Engineer: The target is an SCP2 domain-containing protein from Chloroflexota: MADIVPYLERIRAHFELPETREAFRGFARTIQFIITDLRRNFVLSIAQDGSATLTEETLPQPDITFTTSSDTLAGILDGTVNPQLALITRKLKVSGKMEDLAKLQKLF

The starting nanobody, numbered sequentially along its chain, is: QLQLVESGGGLVQAGGSMRLSCAASGTISTYVVGWHRQAPGKQRELVAKIYKRNINYDDSVKGRFTISRDNTKNTVYLQMNSLKVEDTAVYYCAASGLFSLDWKYWGQGTQVTVSS

The two are predicted to dock like this:
Amino acid sequence: MADIVPYLERIRAHFELPETREAFRGFARTIQFIITDLRRNFVLSIAQDGSATLTEETLPQPDITFTTSSDTLAGILDGTVNPQLALITRKLKVSGKMEDLAKLQKLF
Amino acid sequence: QLQLVESGGGLVQAGGSMRLSCAASGTISTYVVGWHRQAPGKQRELVAKIYKRNINYDDSVKGRFTISRDNTKNTVYLQMNSLKVEDTAVYYCAASGLFSLDWKYWGQGTQVTVSS
């Protein structure tokens, strides 16, 4: 089991970069991470101004949901796990609009 | 839209080496990038793919081919050593989004011909 909080914080901290804030300005979305092996859920909330916050909570209707184990998510973020293989083997489930997902890949 | 352009193909003798390049019109570091090939009369096959530090090769090229990337040039390379006649094919560069199972972006291909 990986400690997933530092990994999710790396994603949130990306939004401290001016380039990231500008790229995501106008992209107000909630992204839920369901971490199945830890039984913990996290939400990255991107605001209209391109800032982001990370909270440990569960939302009933997030805009995007990633469902995966701590080890799989850590591996994707470290580049040691291929997200396509994780999708094929059902180690990663993703829901949301395709254009939103395409934009989010920049964070990984 | 991401555009991919292959270069570096040509004629080479068996046992020789060749390096292919795939130049992208934009940032490729967040894509899965693969080299594919299609020999005459055969189906297109994936030869090698790269996502960050995750690299995979088809068994037929392991130890002979090396995929690498230069993110500052938005370019992916295929170094082909110990070439065999059966490596003769059109080689294609392709890219896929991280959350897609389809190769969405393709180059036009570059011919590699290995003569005995």
């Amino acid at each position: 089991m990986a400690d997933i909080v530092p990994y999710l914080e790396r994603i949130r901290a990306h939004f401290e970069l001016p380039e990231t804030r500008e790229a995501f300005r106008g992209f107000a979305r909630t992204i839920q991470f369901i971490i199945t092996d830890l039984r913990r859920n996290f939400v990255l909330s991107i605001a209209q101004d391109g800032s982001a916050t990370l909270t440990e909570e569960t939302l009933p209707q997030p805009d995007i949901t990633f469902t995966t184990s701590s080890d799989t998510l850590a591996g994707i973020l470290d580049g040691t796990v291929n997200p396509q293989l994780a999708l094929i083997t059902r180690k990663l489930k993703v829901s949301g609009k395709m254009e939103d997902l395409a934009k989010l890949q920049k964070l990984f | 839209q991401l555009q991919l352009v292959e270069s570096g193909g040509g004629l080479v003798q068996a046992g020789g080496s060749m390096r292919l390049s795939c130049a992208a019109s934009g940032t490729i570091s967040t894509y899965v990038v693969g080299w594919h090939r299609q020999a005459p009369g055969k189906q297109r096959e994936l030869v090698a793919k790269i996502y960050k530090r995750n690299i995979n090769y088809d068994d037929s090229v392991k130890g002979r081919f090396t995929i690498s990337r230069d993110n500052t040039k938005n370019t992916v390379y295929l170094q082909m050593n110990s070439l065999k006649v059966e490596d003769t094919a059109v080689y294609y560069c392709a890219a896929s989004g991280l959350f897609s199972l389809d190769w969405k972006y393709w180059g036009q291909g570059t011919q590699v011909t290995v003569s005995s």

Analyst: Every structure and every gain, loss or tie here is computed rather than measured.

Engineer: Binder V32 touches target Q84, while binder K52 touches target G79 and hydrogen-bonds to target F108's backbone. Would V32->Y/K52->E be predicted to bind less well than the start?

Analyst: Yes, less well, with no reliable pose. Added bulk or the reversed charge could be responsible.

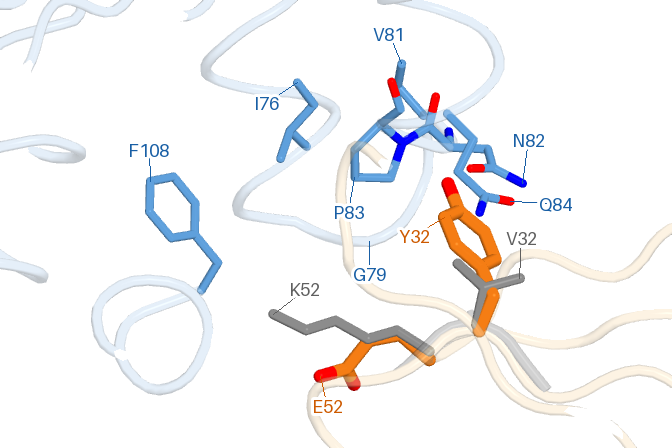
V32->Y/K52->E overlaid on the earlier pose near target G79, Q84 and F108, with old side chains gray, new ones orange and target residues blue. Dashes in these pictures mark polar contacts in a single prediction; the text follows the consensus of the predictions, so the two can differ.

Engineer: Binder T30 touches target Q105 and K106, and binder R53 hydrogen-bonds to the target backbone at D78 and G79. Is T30->V/R53->G a predicted gain or loss?

Analyst: Seemingly a loss. Its placement is uncertain, though glycine may loosen the binder's CDR2 loop.

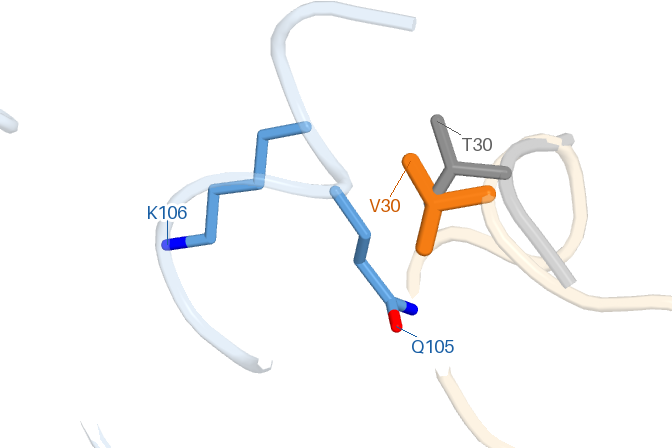
T30->V overlaid near target Q105 and K106.

Engineer: K52->M/R53->H replaces two binder residues beside target G79. Where does it stand against the start?

Analyst: Behind in predicted binding, without a dependable structure. Their hydrogen bonds to the target backbone may suffer.

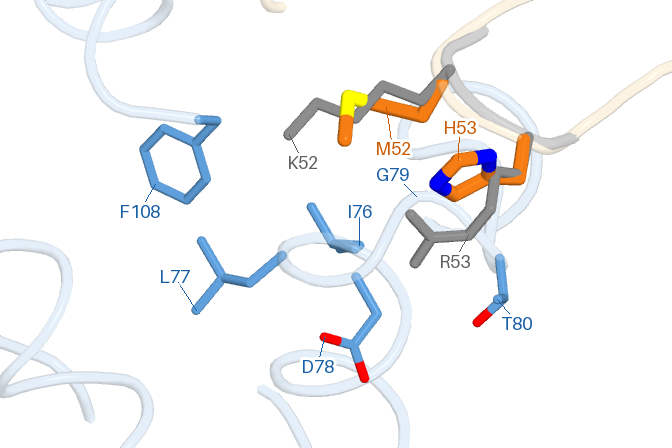
K52->M/R53->H overlaid near target D78, G79 and F108.

Engineer: Binder N54 shares a backbone hydrogen bond with target G79, and binder F99 meets target F66, L92, L101, Q105 and F108. True or false: N54->W/F99->W changes predicted binding very little.

Analyst: False; it improves greatly, giving the best design so far. Binder W54 covers target G79 through N82. Binder W99 adds target V94 and a hydrogen bond to target L101's backbone, which phenylalanine's ring cannot donate. Together, the larger rings probably outweigh contacts lost by binder Y51, K52 and R53.

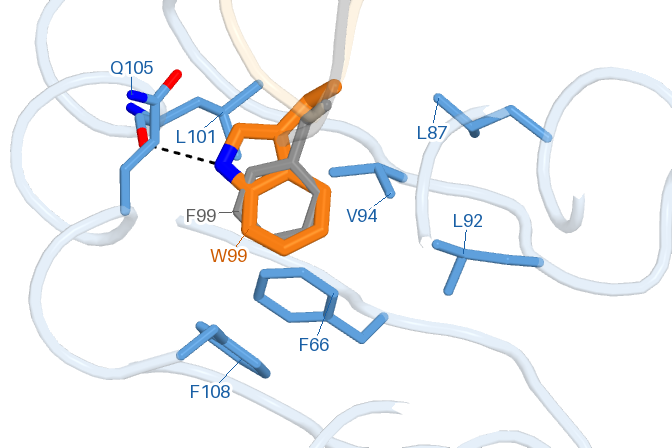
F99->W among target F66, V94, L101 and F108.

Engineer: Binder R53 now grazes target G79, and binder W99 occupies that hydrophobic pocket. With R53->E/W99->Y, would the modelled binder hold more firmly?

Analyst: No, far less firmly, and no clear pose emerges. Tyrosine may underfill the pocket, or glutamate may repel target D78.

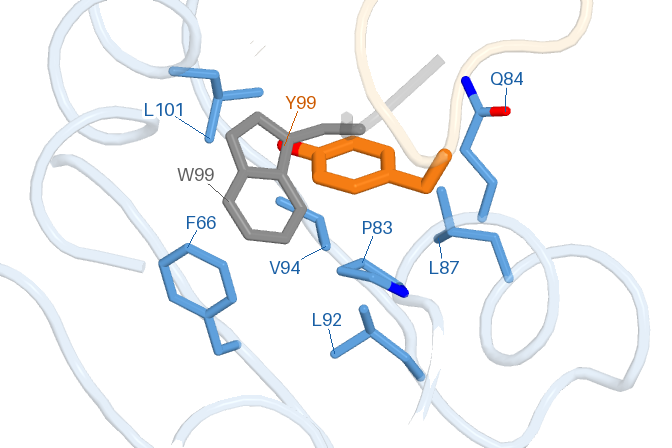
W99->Y overlaid near target F66, V94 and L101.

Engineer: Binder Y31 brushes target Q105, and binder S100's backbone hydrogen-bonds to target Q84. Would Y31->T/S100->N be expected to bind less well than the best design so far?

Analyst: Yes, much less well. Binder T31 still brushes target Q105, while binder N100 only skims target Q84 and M98. Losing the hydrogen bond may matter, as may reduced packing against target Q105 and L92.

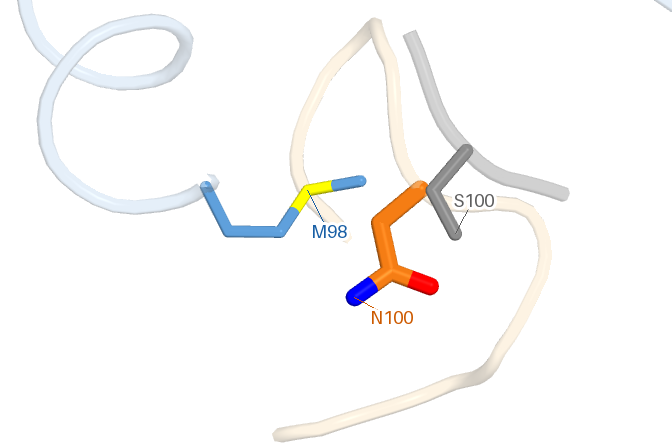
S100->N beside target M98.

Engineer: Binder T30 touches target Q105 and K106, its backbone bonding to the former, and binder Y51 rests on target P83. Is T30->Y/Y51->W a predicted gain or loss?

Analyst: Seemingly a gain, and both changes carry forward. Binder Y30 keeps the bond and the contact with target K106. Binder W51 adds target N82 and F108 and hydrogen-bonds to target V81's backbone, while binder R53 regains its original bonds. CDR2 may be better seated.

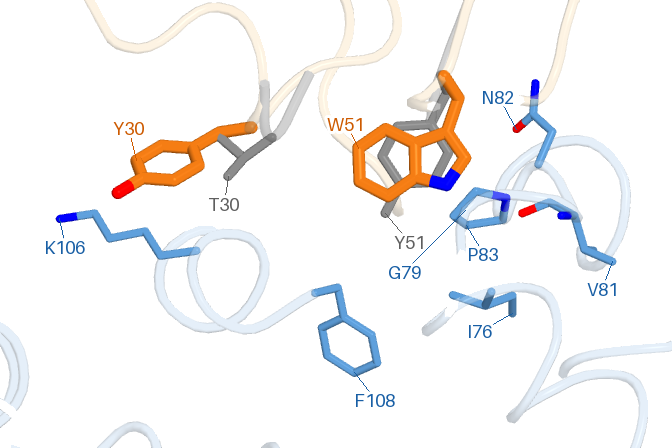
T30->Y/Y51->W near target V81, P83 and K106, with the old binder overlaid on the new pose.

Engineer: Y30->A/W99->I trims the binder's rings at target K106 and in the pocket. Where does it stand against the best design so far?

Analyst: Far behind in predicted binding, with its position unresolved. Isoleucine cannot donate tryptophan's hydrogen bond, one plausible cost.

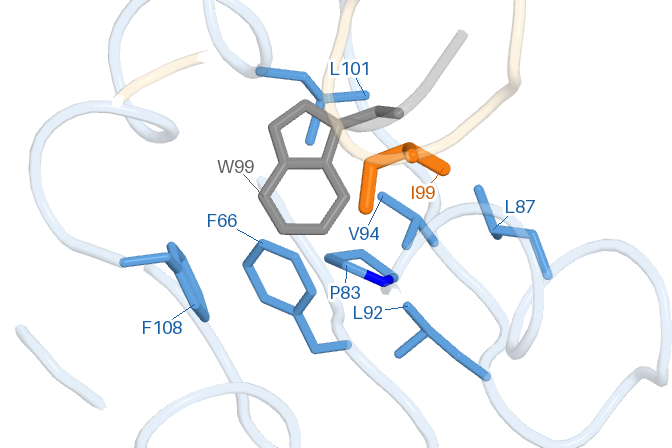
W99->I overlaid near target F66, L101 and F108.

Engineer: Binder W51 contacts target V81 through P83 and F108, and binder R53 bonds to target D78 and G79. True or false: W51->L/R53->Q changes predicted binding very little.

Analyst: True, so the best design so far stays. Binder L51 touches only target P83, and binder Q53 hydrogen-bonds to target G79's backbone. Other contacts come and go; a new backbone bond from binder L98 to target Q84 may help compensate.

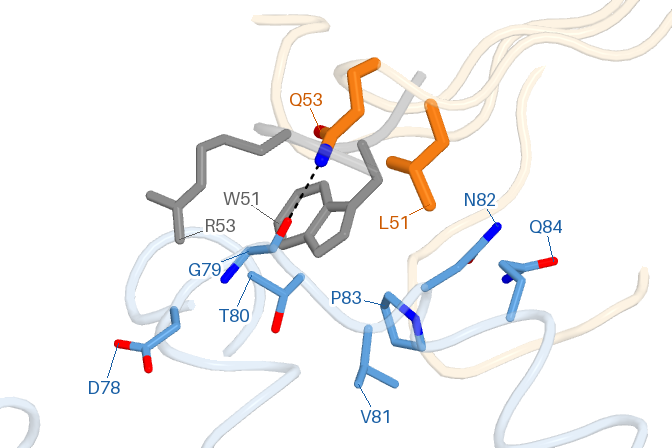
W51->L/R53->Q near target D78, G79 and P83.

Engineer: Binder R53 has those same bonds, and binder W54 lies across target T80, V81 and N82. Would R53->G/W54->N hold more firmly?

Analyst: No, its predicted hold is far weaker. Binder G53 hardly reaches target G79. Binder N54 hydrogen-bonds to the target backbone at G79 and T80 but packs against only target N82. Those polar contacts apparently cannot replace what the larger side chains supply.

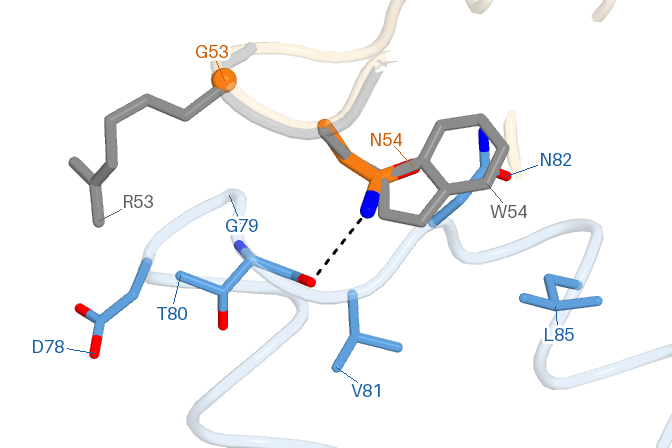
R53->G/W54->N along target D78 through N82.

Engineer: Binder V32 touches target Q84, and binder L101 touches target Q84 and I88. Would V32->I/L101->P bind less well?

Analyst: No, it is predicted to bind better and becomes the best design so far. Binder I32 still meets target Q84, binder P101 just grazes it, and binder W99 gains target L87. Proline may stiffen CDR3, or isoleucine may fit more snugly.

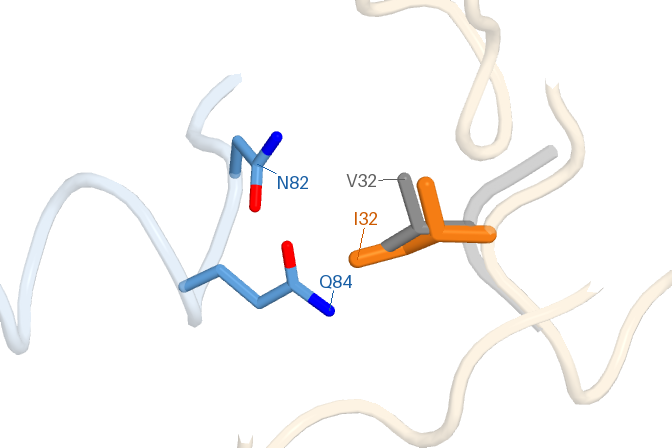
V32->I beside target N82 and Q84.

Engineer: I32->Y/W54->S alters the binder's contacts with target Q84 and the target's G79 to N82 loop. Is this mutant a predicted gain or loss?

Analyst: Seemingly a large loss, without a trustworthy pose. Serine may leave the loop uncovered, or tyrosine may crowd its neighbors.

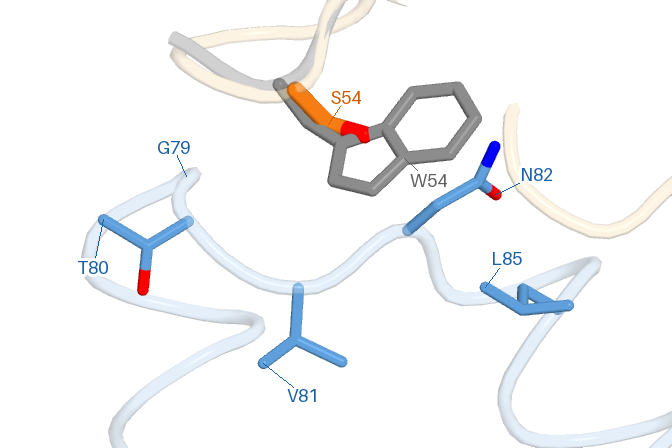
W54->S overlaid near target T80, V81 and N82.

Engineer: Binder W51 now rests on target P83 and F108, with binder W54 on that loop. Where does W51->Y/W54->N stand?

Analyst: Far behind the best design so far in predicted binding. The geometry is uncertain, but restoring both starting residues probably sacrifices packing.

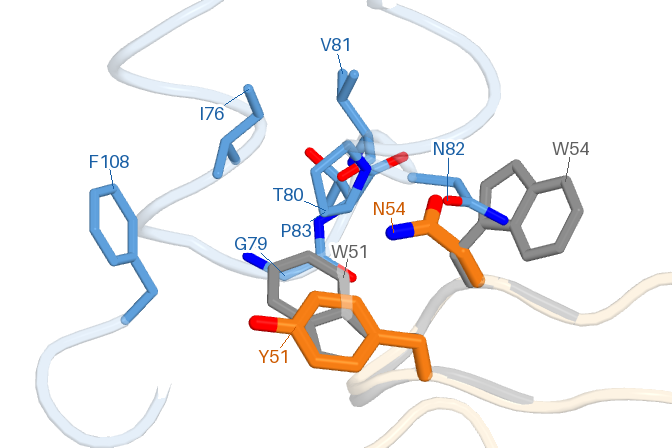
W51->Y/W54->N overlaid near target N82, P83 and F108.

Engineer: Binder K52 contacts target G79 and F108, and binder S96 hydrogen-bonds to target Q84. True or false: K52->R/S96->R changes predicted binding very little.

Analyst: False; it deteriorates sharply, leaving no convincing pose. Arginine preserves lysine's charge but may be too large to replace serine.

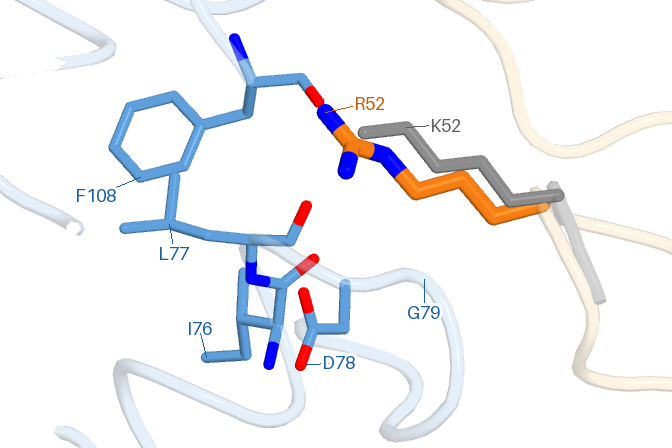
K52->R overlaid near target G79 and F108.

Engineer: W51->Y/W54->S replaces the binder's tryptophans on target P83, F108 and the loop. Would this mutant hold more firmly?

Analyst: No, far less firmly in the prediction, with no settled placement. Like asparagine, serine probably offers the loop too little surface.

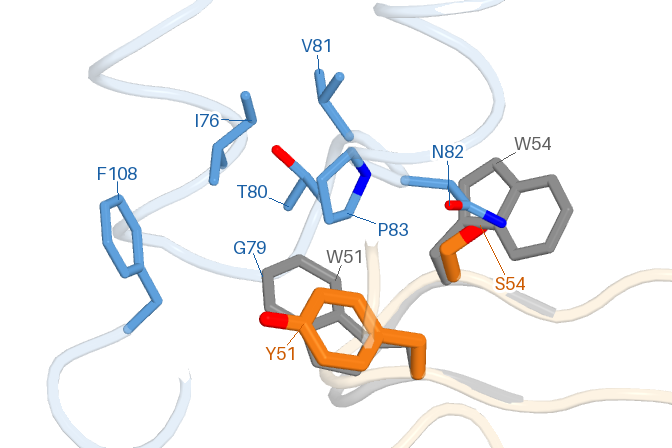
W51->Y/W54->S overlaid near target G79 through P83.

Engineer: Binder W51 and L98 both touch target P83, and the leucine also packs and bonds with target Q105. Would W51->I/L98->F be expected to bind less well?

Analyst: Yes, much less well, and its contacts cannot be assigned reliably. Leucine is tolerated at binder position 51 in an earlier pair, so isoleucine's branching or phenylalanine's bulk may be the problem.

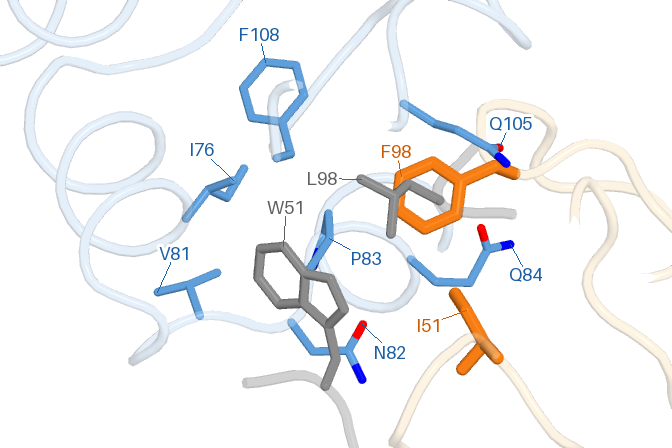
W51->I/L98->F near target P83, Q105 and F108.

Engineer: Binder W54 covers the target loop, its backbone bonding to target G79, and binder G97's backbone bonds to target Q84. Is W54->I/G97->V a predicted gain or loss?

Analyst: Seemingly a large loss. Binder I54 still covers the loop and binder V97 reaches target A102, but both hydrogen bonds vanish, along with packing by binder W51 and W99 on target F108 and L87, respectively. Both binder loops may shift.

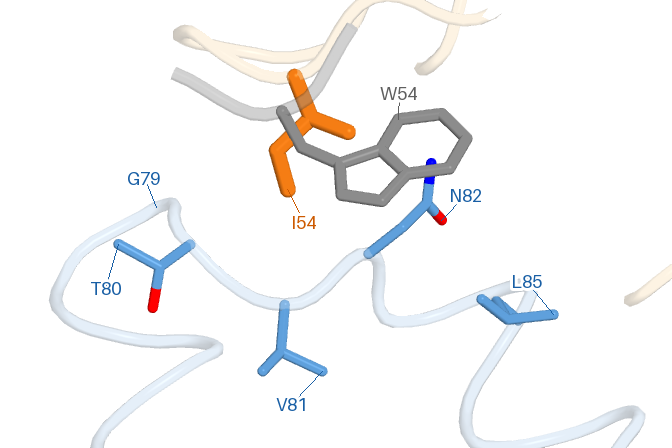
W54->I along target G79 through N82.

Engineer: Binder L98 meets target P83 and Q105, and binder W99 fills the pocket. Where does L98->Y/W99->V stand?

Analyst: Far behind the best design so far in computed binding, with no credible pose. Valine probably leaves pocket space empty, and tyrosine may not fit next door.

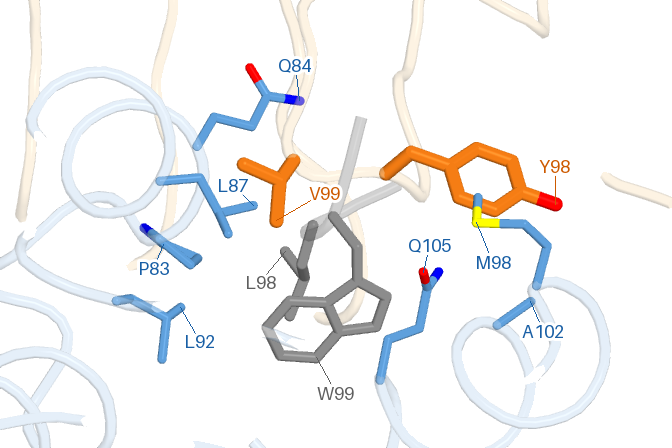
L98->Y/W99->V overlaid near target P83, L87 and Q105.

Engineer: Which design is best overall?

Analyst: The one carrying T30->Y/V32->I/Y51->W/N54->W/F99->W/L101->P, which has a confidently modelled interface and far better predicted binding than the start: QLQLVESGGGLVQAGGSMRLSCAASGTISYYIVGWHRQAPGKQRELVAKIWKRWINYDDSVKGRFTISRDNTKNTVYLQMNSLKVEDTAVYYCAASGLWSPDWKYWGQGTQVTVSS

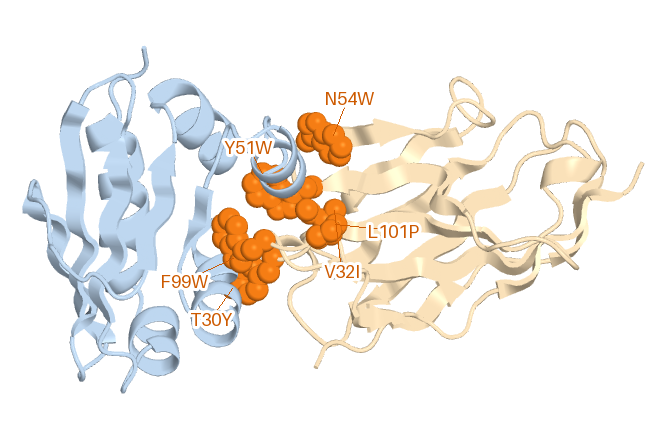
The final complex, with the target pale blue, the binder pale orange and changed side chains as orange spheres.

Engineer: What does this target want from a binder?

Analyst: The predictions favor two broad aromatic anchors: binder W99 in the pocket lined by target F66, L87, V94, L101 and F108, and binder W54 across target T80 to N82. Around them, they favor moderate aliphatic side chains at binder positions 32 and 98, small binder S96, G97 and S100 hydrogen-bonding to target Q84, and donors such as binder K52 and R53 facing the target backbone. Binder Y30, W51 and P101 accompany gains, although leucine at 51 with glutamine at 53 does about as well.

The predictions disfavor mutants that shrink either anchor, enlarge binder positions 96 to 98, or put tyrosine at 32, glutamate at 52 or 53, or glycine at 53. Because every change comes paired, each single-position preference remains an inference.